Researcher: The target is a PqqD family protein from an unclassified Nitrospirota, possibly a single domain of it: MNTSDTSENSILEKVFIKDPDIVTRKIAGELFIVPIKGKLADMQQIYTLDPVAEYIWQELGSGKNLSNIRNSIIEKFEVTEETADSDLREFISELLNAGLIRE

The starting binder is a nanobody, numbered sequentially along its chain: QVQLVESGGGLVQAGGSLRLSCTASGYTGDFVVMAWYRQAPGKERELVAAIIVRDIIEYADSVKGRFTISRDNTKNTVSLQMDSLKPEDTAVYYCNAAIVTGSMTPPENFWGQGTQVTVSS

The predicted pose of the binder on its target:
Amino acid sequence: MNTSDTSENSILEKVFIKDPDIVTRKIAGELFIVPIKGKLADMQQIYTLDPVAEYIWQELGSGKNLSNIRNSIIEKFEVTEETADSDLREFISELLNAGLIRE
Amino acid sequence: QVQLVESGGGLVQAGGSLRLSCTASGYTGDFVVMAWYRQAPGKERELVAAIIVRDIIEYADSVKGRFTISRDNTKNTVSLQMDSLKPEDTAVYYCNAAIVTGSMTPPENFWGQGTQVTVSS
Repeated sequence: MNTSDTSENSILEKVFIKDPDIVTRKIAGELFIVPIKGKLADMQQIYTLDPVAEYIWQELGSGKNLSNIRNSIIEKFEVTEETADSDLREFISELLNAGLIRE
Repeated sequence: QVQLVESGGGLVQAGGSLRLSCTASGYTGDFVVMAWYRQAPGKERELVAAIIVRDIIEYADSVKGRFTISRDNTKNTVSLQMDSLKPEDTAVYYCNAAIVTGSMTPPENFWGQGTQVTVSS
């Protein structure tokens, strides 16, 4: 089972975990993510997160699946389901591509 | 435009000391990384020391206990105090600074022109 429709729907049931070797710092109200590769920070993968992304990042550590996180975004930020779904999927794809989360 | 100005290189005898300095300018936000790299002849450029998001400090194993990195955040100046220098520390030392300008956008790195450090035996 590997159609695009299946992939889109099945991702909402997944629970992602954060890379355990990530350090975060909040500087002037911005959250920075600093991955550690072995003993050393990966300085080419330091990222900052906007407020919605920061919220999603916090929720990923809670064991919720993406459907639950999407519902939380809708309530917290008073946005449409379409907007929350699109933003969540885009951010999850970015985190996967950067190696910051896995299934 | 981000600019890095380095100083402090030179020739020193083994066991001596040097202090490198670098000032980054041209960005109104925070420089999330300020670091020193070095490249010896015939070798790849390698990290020597870095300060990351103001308080994460990294050193290469080969310099731990001998080199000390420090940063003045008000002036965006990073320094490298190099003590107990060895001939194998001979290299061009490069100042590096990085900024992050967008959500989930990789850091943009800037480099100085490099300063030669030569340690004679």

Where does it sit?

Modeller: CDR1 and CDR2 cover the target's strand residues V23, F32 and V34 and the loop around M43. CDR3 runs along target I46 to D50 and reaches the helix carrying F91, E94 and L95. All structures and outcomes here are computed, with no laboratory measurement behind them.

Researcher: What does the mutation E58Q do in CDR2?

Modeller: Predicted binding is improved, making this the current lead. The glutamate touches target L40 and hydrogen-bonds to the A41 backbone. Glutamine keeps both, packs against A41 and also bonds to the K39 backbone. Its amide may suit this loop because it can donate hydrogen bonds, which a carboxylate cannot.

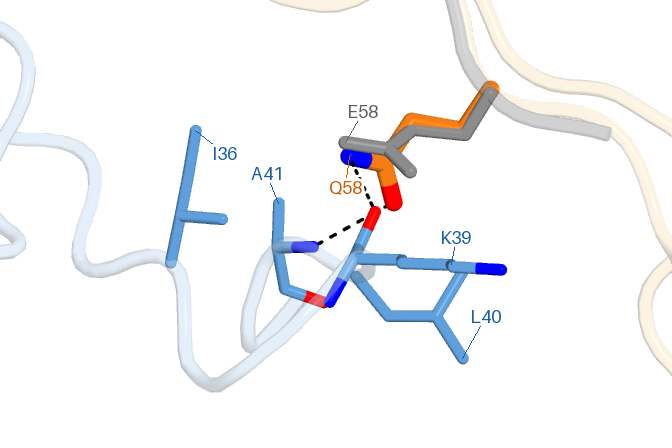
E58Q beside target K39, L40 and A41, with the old side chain gray, the new one orange and target residues blue. In every panel, a dashed line is a polar contact in that particular model; a bond that most other predictions lack is treated as absent in the text.

Researcher: And D30L/V33I/I52L/I56V, across CDR1 and CDR2?

Modeller: This is expected to be a weaker binder. Binder L30 gains packing on target I27 and F32, and I33 reaches I46. However, positions 52 and 56 both lose target V34, and the shorter V56 only grazes V23 and R25. Thinner coverage of these strands may outweigh the gains.

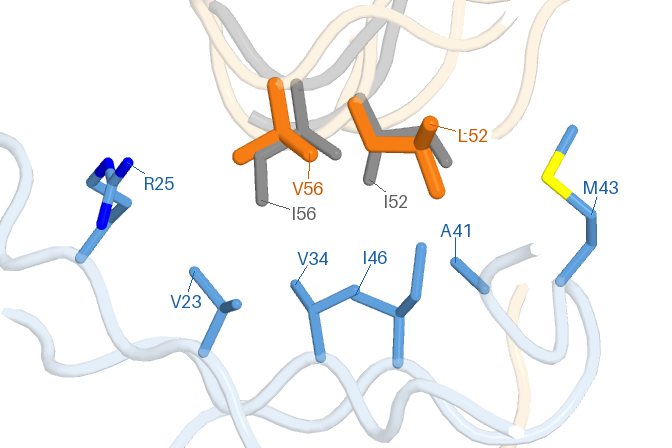
I52L and I56V with target V23, R25, V34, M43 and I46.

Researcher: What about T105E in CDR3?

Modeller: Predicted binding is essentially unchanged, so the current lead stays. Either side chain merely brushes target I46 and Y47. Binder Q58 loses its bond to target K39, suggesting that this bond is dispensable.

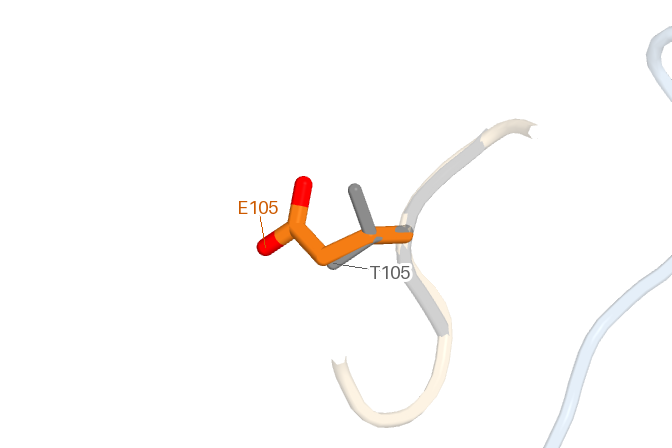
T105E, with no target residue close enough to be drawn.

Researcher: How does N109H fare, further along CDR3?

Modeller: It leaves predicted binding about the same and is not kept. Asparagine hardly meets target Q44, while histidine packs on M43 and hydrogen-bonds to its backbone. The contacts do not explain why no benefit follows.

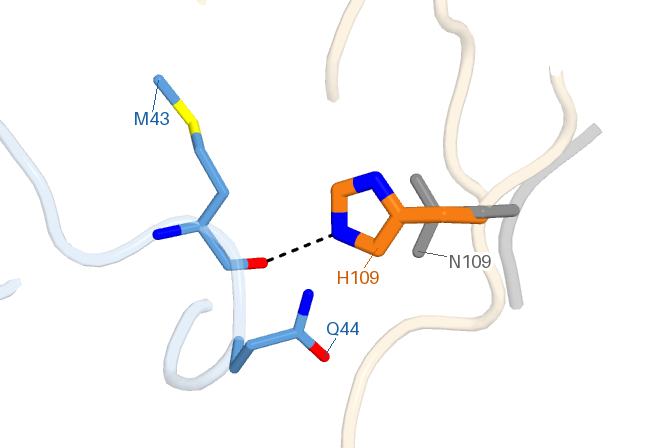
N109H near target M43 and Q44.

Researcher: What happens with R54G/Q58E in CDR2?

Modeller: Predicted binding is reduced. Glycine gives up most of the arginine's contact with target I27, glutamate loses the K39 backbone bond, and binder I56 slips off target V23. The result agrees with the earlier preference for glutamine, though R54G may contribute.

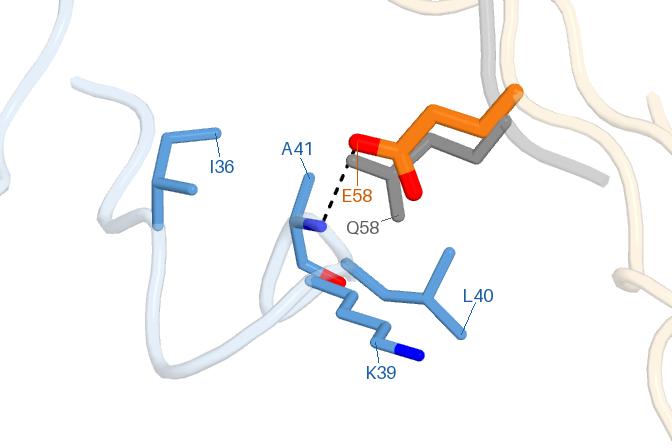
Q58E beside target K39, L40 and A41.

Researcher: And I56W/V100L/T101R/T105E, spanning CDR2 and CDR3?

Modeller: The variant is expected to be a stronger binder, and all four mutations enter the current lead. Tryptophan keeps target V23, R25 and V34 and extends to I36 and A41. Leucine spreads from target T48 onto F32, I46 and Y47. Binder R101 makes no lasting contact, E105 stays peripheral, and I52 loses target V34 and I46. Fuller hydrophobic coverage probably helps, but neither W56 nor L100 is isolated here.

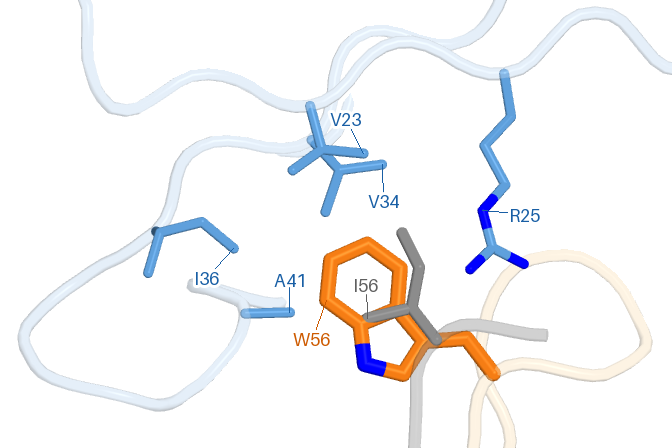
I56W among target V23, R25, V34, I36 and A41.

Researcher: What does R54D/Y59N/L100F/M104Y do?

Modeller: Predicted binding is sharply reduced, and no reliable pose emerges. In the current lead, binder R54 and Y59 are marginal, while L100 is well packed and M104 lies among target Y47, L49, F91, E94 and L95. Disturbing those CDR3 positions is a plausible cause, but the contacts cannot settle it.

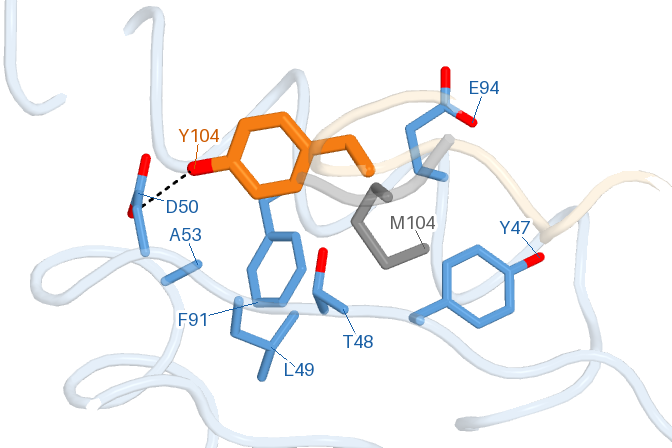
M104Y with target Y47, L49, F91 and E94.

Researcher: How about M104F/N109H in CDR3?

Modeller: Predicted binding is improved, and both mutations join the current lead. Phenylalanine keeps methionine's contacts, including the backbone-to-backbone bond with target T48, and adds the target's L100. Histidine trades a hydrogen bond to target Q44 for one to the M43 backbone, packing on both. Binder Y37 and P106 also gain contact with target M43 and Y47, respectively. N109H made little difference earlier, which points toward the ring filling a hydrophobic pocket, although the background has since changed.

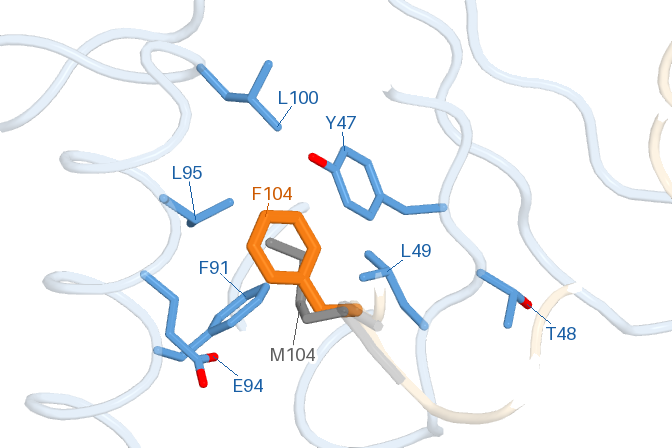
M104F among target Y47, L49, F91, E94, L95 and L100.

Researcher: What about L100M in the binder's CDR3?

Modeller: A weaker binder is expected. Methionine keeps target I46, Y47 and T48 but loses F32, and binder S103 comes off target L49. Leucine's branched shape seems to span this patch better than an unbranched chain.

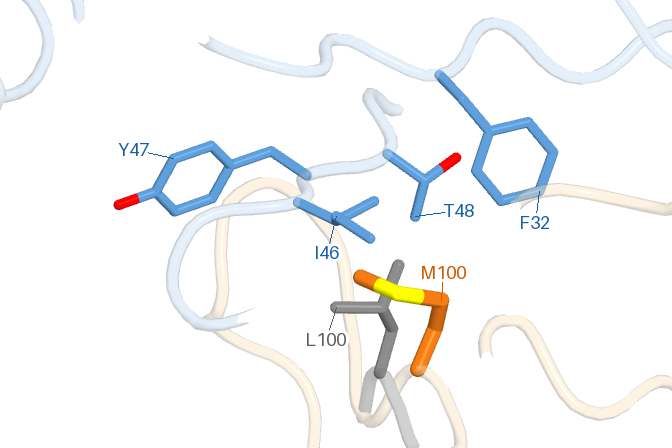
L100M with target F32, I46, Y47 and T48.

Researcher: And S103Y, in the same loop?

Modeller: There is no real change in predicted binding, so serine stays. It hydrogen-bonds to the side chain and backbone of target D50, whereas tyrosine packs along T48, L49 and D50 without those bonds. The added surface may offset their loss.

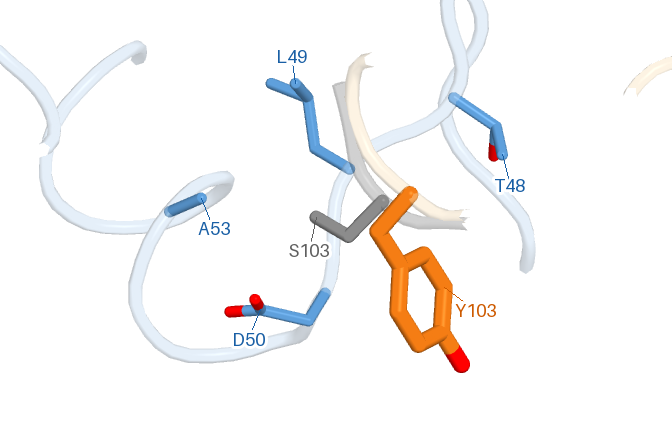
S103Y beside target T48, L49 and D50.

Researcher: What does F104V do next door?

Modeller: It greatly reduces predicted binding. Valine retains the backbone bond to target T48 and touches F91 and E94, but loses Y47, L49, L95 and L100. Binder S103 also loses some of its hold on target D50. A new salt bridge from binder D61 to target K39 apparently cannot compensate for an underfilled pocket.

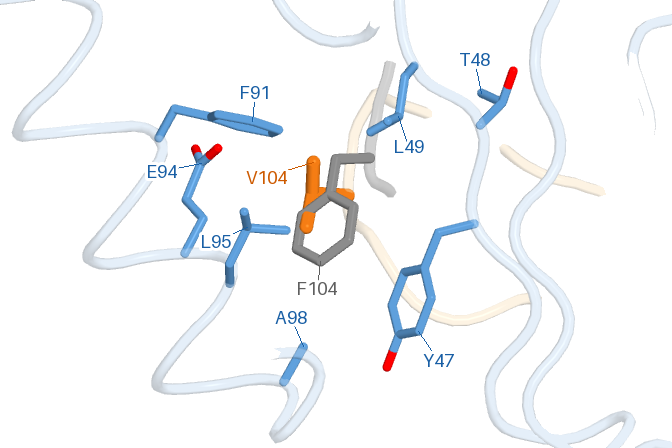
F104V with target Y47, L49, F91, E94 and L95.

Researcher: How does I52L/Q58A fare in CDR2?

Modeller: This is expected to be a much weaker binder. Leucine still meets target M43, as isoleucine does, though binder Y37 loses it. Alanine abandons glutamine's packing on target L40 and A41 and its bond to the A41 backbone. That is the likelier cause, but I52L also appears in an earlier unfavorable trial.

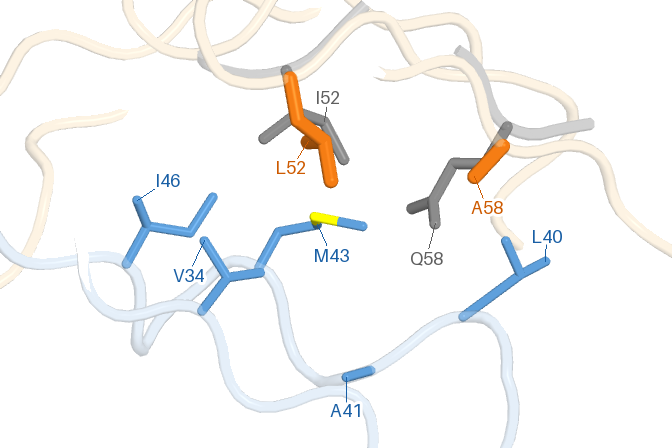
I52L and Q58A with target L40, A41 and M43.

Researcher: And V53P/S103H/F104Q/P106Y?

Modeller: Predicted binding is heavily reduced, with no dependable pose. The replaced residues cover target I27 and F32 from CDR2, and D50, Y47 and the hydrophobic pocket from CDR3. Polar glutamine probably suits that pocket poorly, though the mutations cannot be separated.

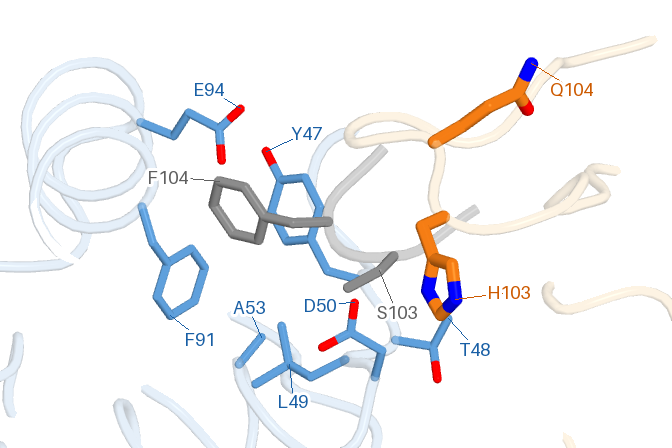
F104Q and S103H laid onto the earlier design's pose, near target Y47, L49, D50 and F91.

Researcher: What about L100W in the binder?

Modeller: A far weaker binder is expected. Despite its size, tryptophan keeps only target F32 and T48, losing I46 and Y47. Binder Y37 and S103 also lose packing on target M43 and L49, respectively. The ring may be too bulky to settle where leucine does.

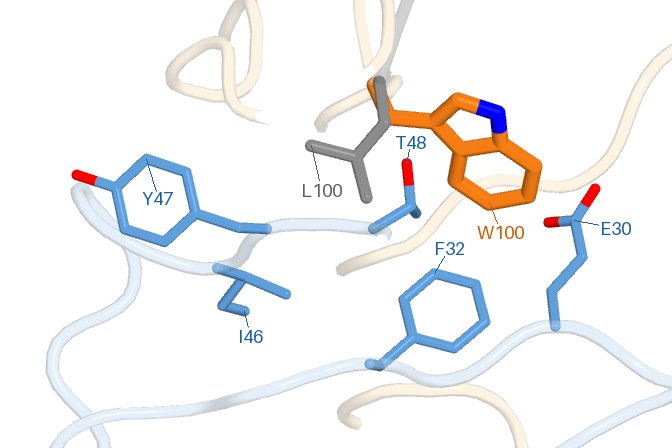
L100W with target F32, I46, Y47 and T48.

Researcher: What does V33Y do in CDR1?

Modeller: Predicted binding is reduced. Tyrosine keeps valine's contact with target M43 and adds I46, but binder P106 leaves target Y47 and H109 loses its bond to the M43 backbone. The larger residue may nudge CDR3 out of place.

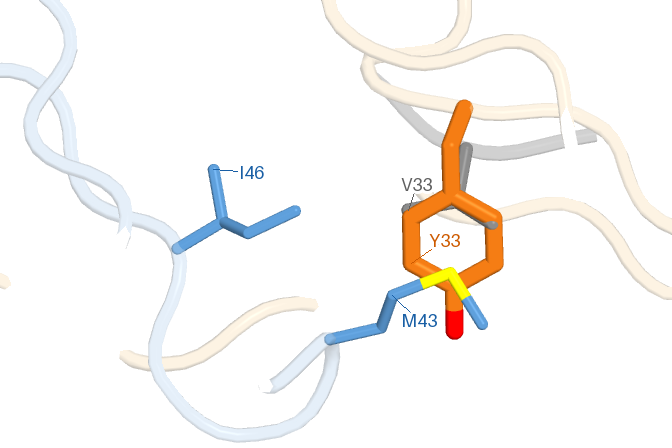
V33Y beside target M43 and I46.

Researcher: And P107Y in CDR3?

Modeller: That mutation alone reduces predicted binding severely and leaves the pose uncertain. Proline rests on target Q44 and I46. Its compact ring also restricts the backbone, so it may both fit this spot and shape the loop.

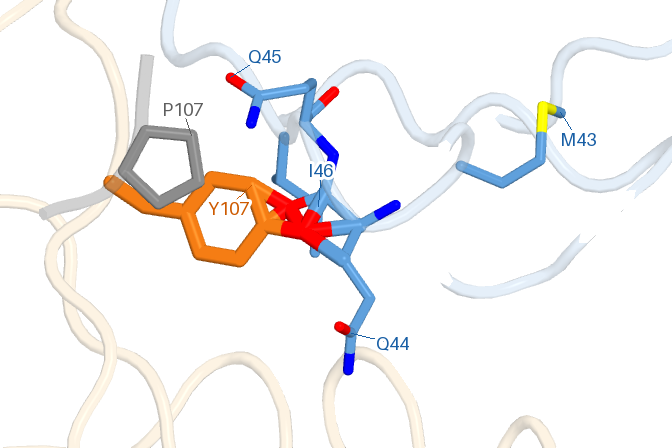
P107Y near target M43, Q44, Q45 and I46.

Researcher: How about V33F/R54W/G102S/P107M?

Modeller: The result is expected to be a much weaker binder. Binder F33 still meets target M43, W54 adds target F32 to I27, and S102, like glycine, only skims T48. Methionine keeps target Q44 but loses I46, while binder S103 loses packing on L49 and D50. The pattern fits the single mutations at 33 and 107, without singling out either.

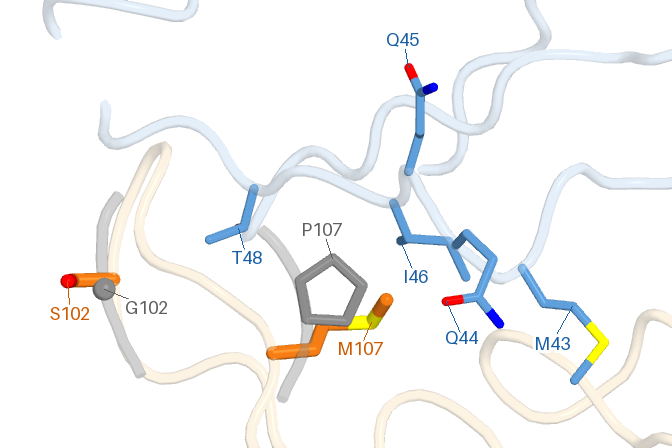
P107M and G102S with target Q44, I46 and T48.

Researcher: What happens with V32F/L100A/S103K/P106L?

Modeller: Predicted binding is strongly reduced. Binder F32 adds target I46, L106 adds Q45, and K103 replaces serine's hydrogen bonds with a salt bridge to D50. Yet alanine gives up nearly all of leucine's packing, and binder P107 loses target I46. The emptied hydrophobic patch may outweigh those additions.

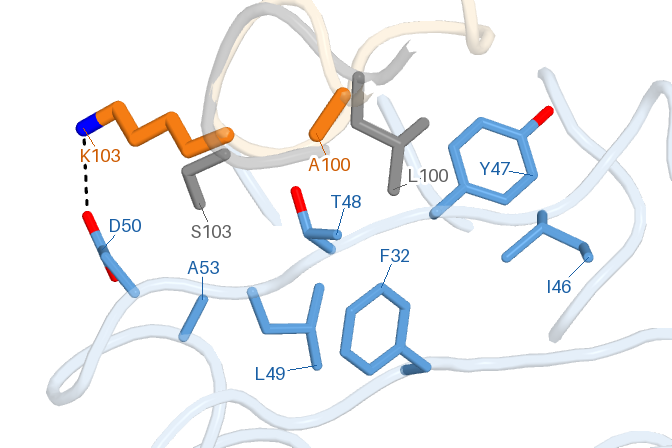
S103K and L100A with target F32, I46, T48 and D50.

Researcher: And Q58H/F104M/P107G/H109T?

Modeller: Predicted binding is far reduced, and no trustworthy pose is found. These mutations replace the residues holding target A41, the pocket, I46 and M43 all at once. Methionine at 104 is tolerated in earlier designs, so it seems an unlikely sole cause, and glycine may loosen CDR3.

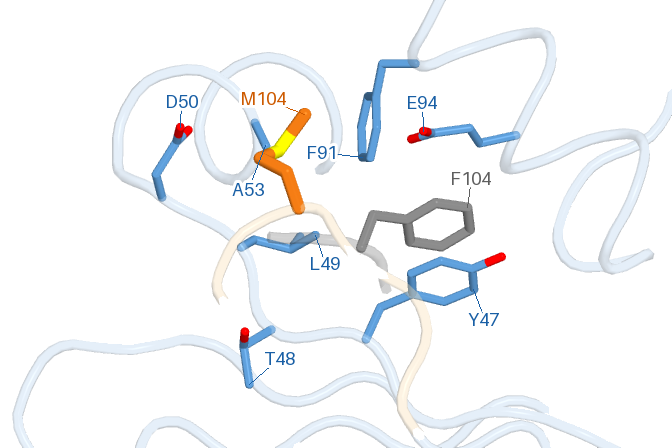
F104M with target Y47, L49, F91 and E94.

Researcher: Which design is best overall?

Modeller: The current lead, carrying I56W/E58Q/V100L/T101R/M104F/T105E/N109H. It is expected to be a far stronger binder than the start, and its interface is confidently predicted. Its sequence is: QVQLVESGGGLVQAGGSLRLSCTASGYTGDFVVMAWYRQAPGKERELVAAIIVRDWIQYADSVKGRFTISRDNTKNTVSLQMDSLKPEDTAVYYCNAAILRGSFEPPEHFWGQGTQVTVSS

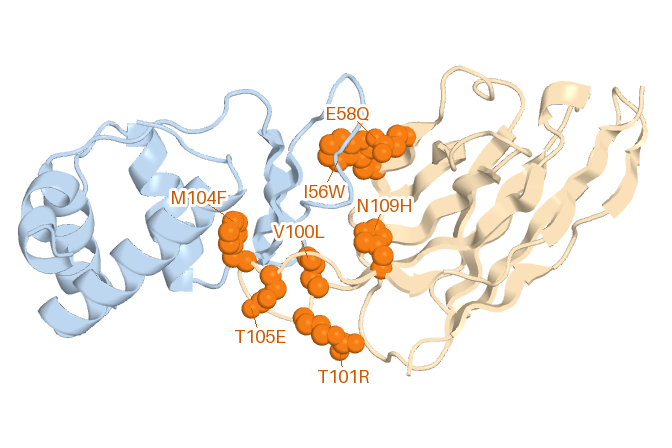
The whole final complex, with the target pale blue, the binder pale orange and side chains that differ from the start as orange spheres.

Researcher: What does this target want from a binder?

Modeller: The predictions favor well-fitted hydrophobic residues in CDR3. Phenylalanine at binder 104 fills the pocket lined by target Y47, L49, F91 and L95, while its backbone pairs with T48. Leucine at binder 100 spans target F32 and I46 to T48, and proline at 107 sits against Q44 and I46.

In CDR2, they favor glutamine at 58 for the target's A41 backbone and, less certainly, tryptophan at 56 over V23, V34 and I36. Binder 33 does well with a small hydrophobic residue beside target M43. Positions 103, 105 and 109 each tolerate the single substitution tried.

The predictions argue against shrinking 104 to valine, swapping the leucine at 100 for methionine or tryptophan, placing an aromatic ring at 33, or replacing the proline at 107. Extra contacts at the edges do not appear to repay lost packing at these positions.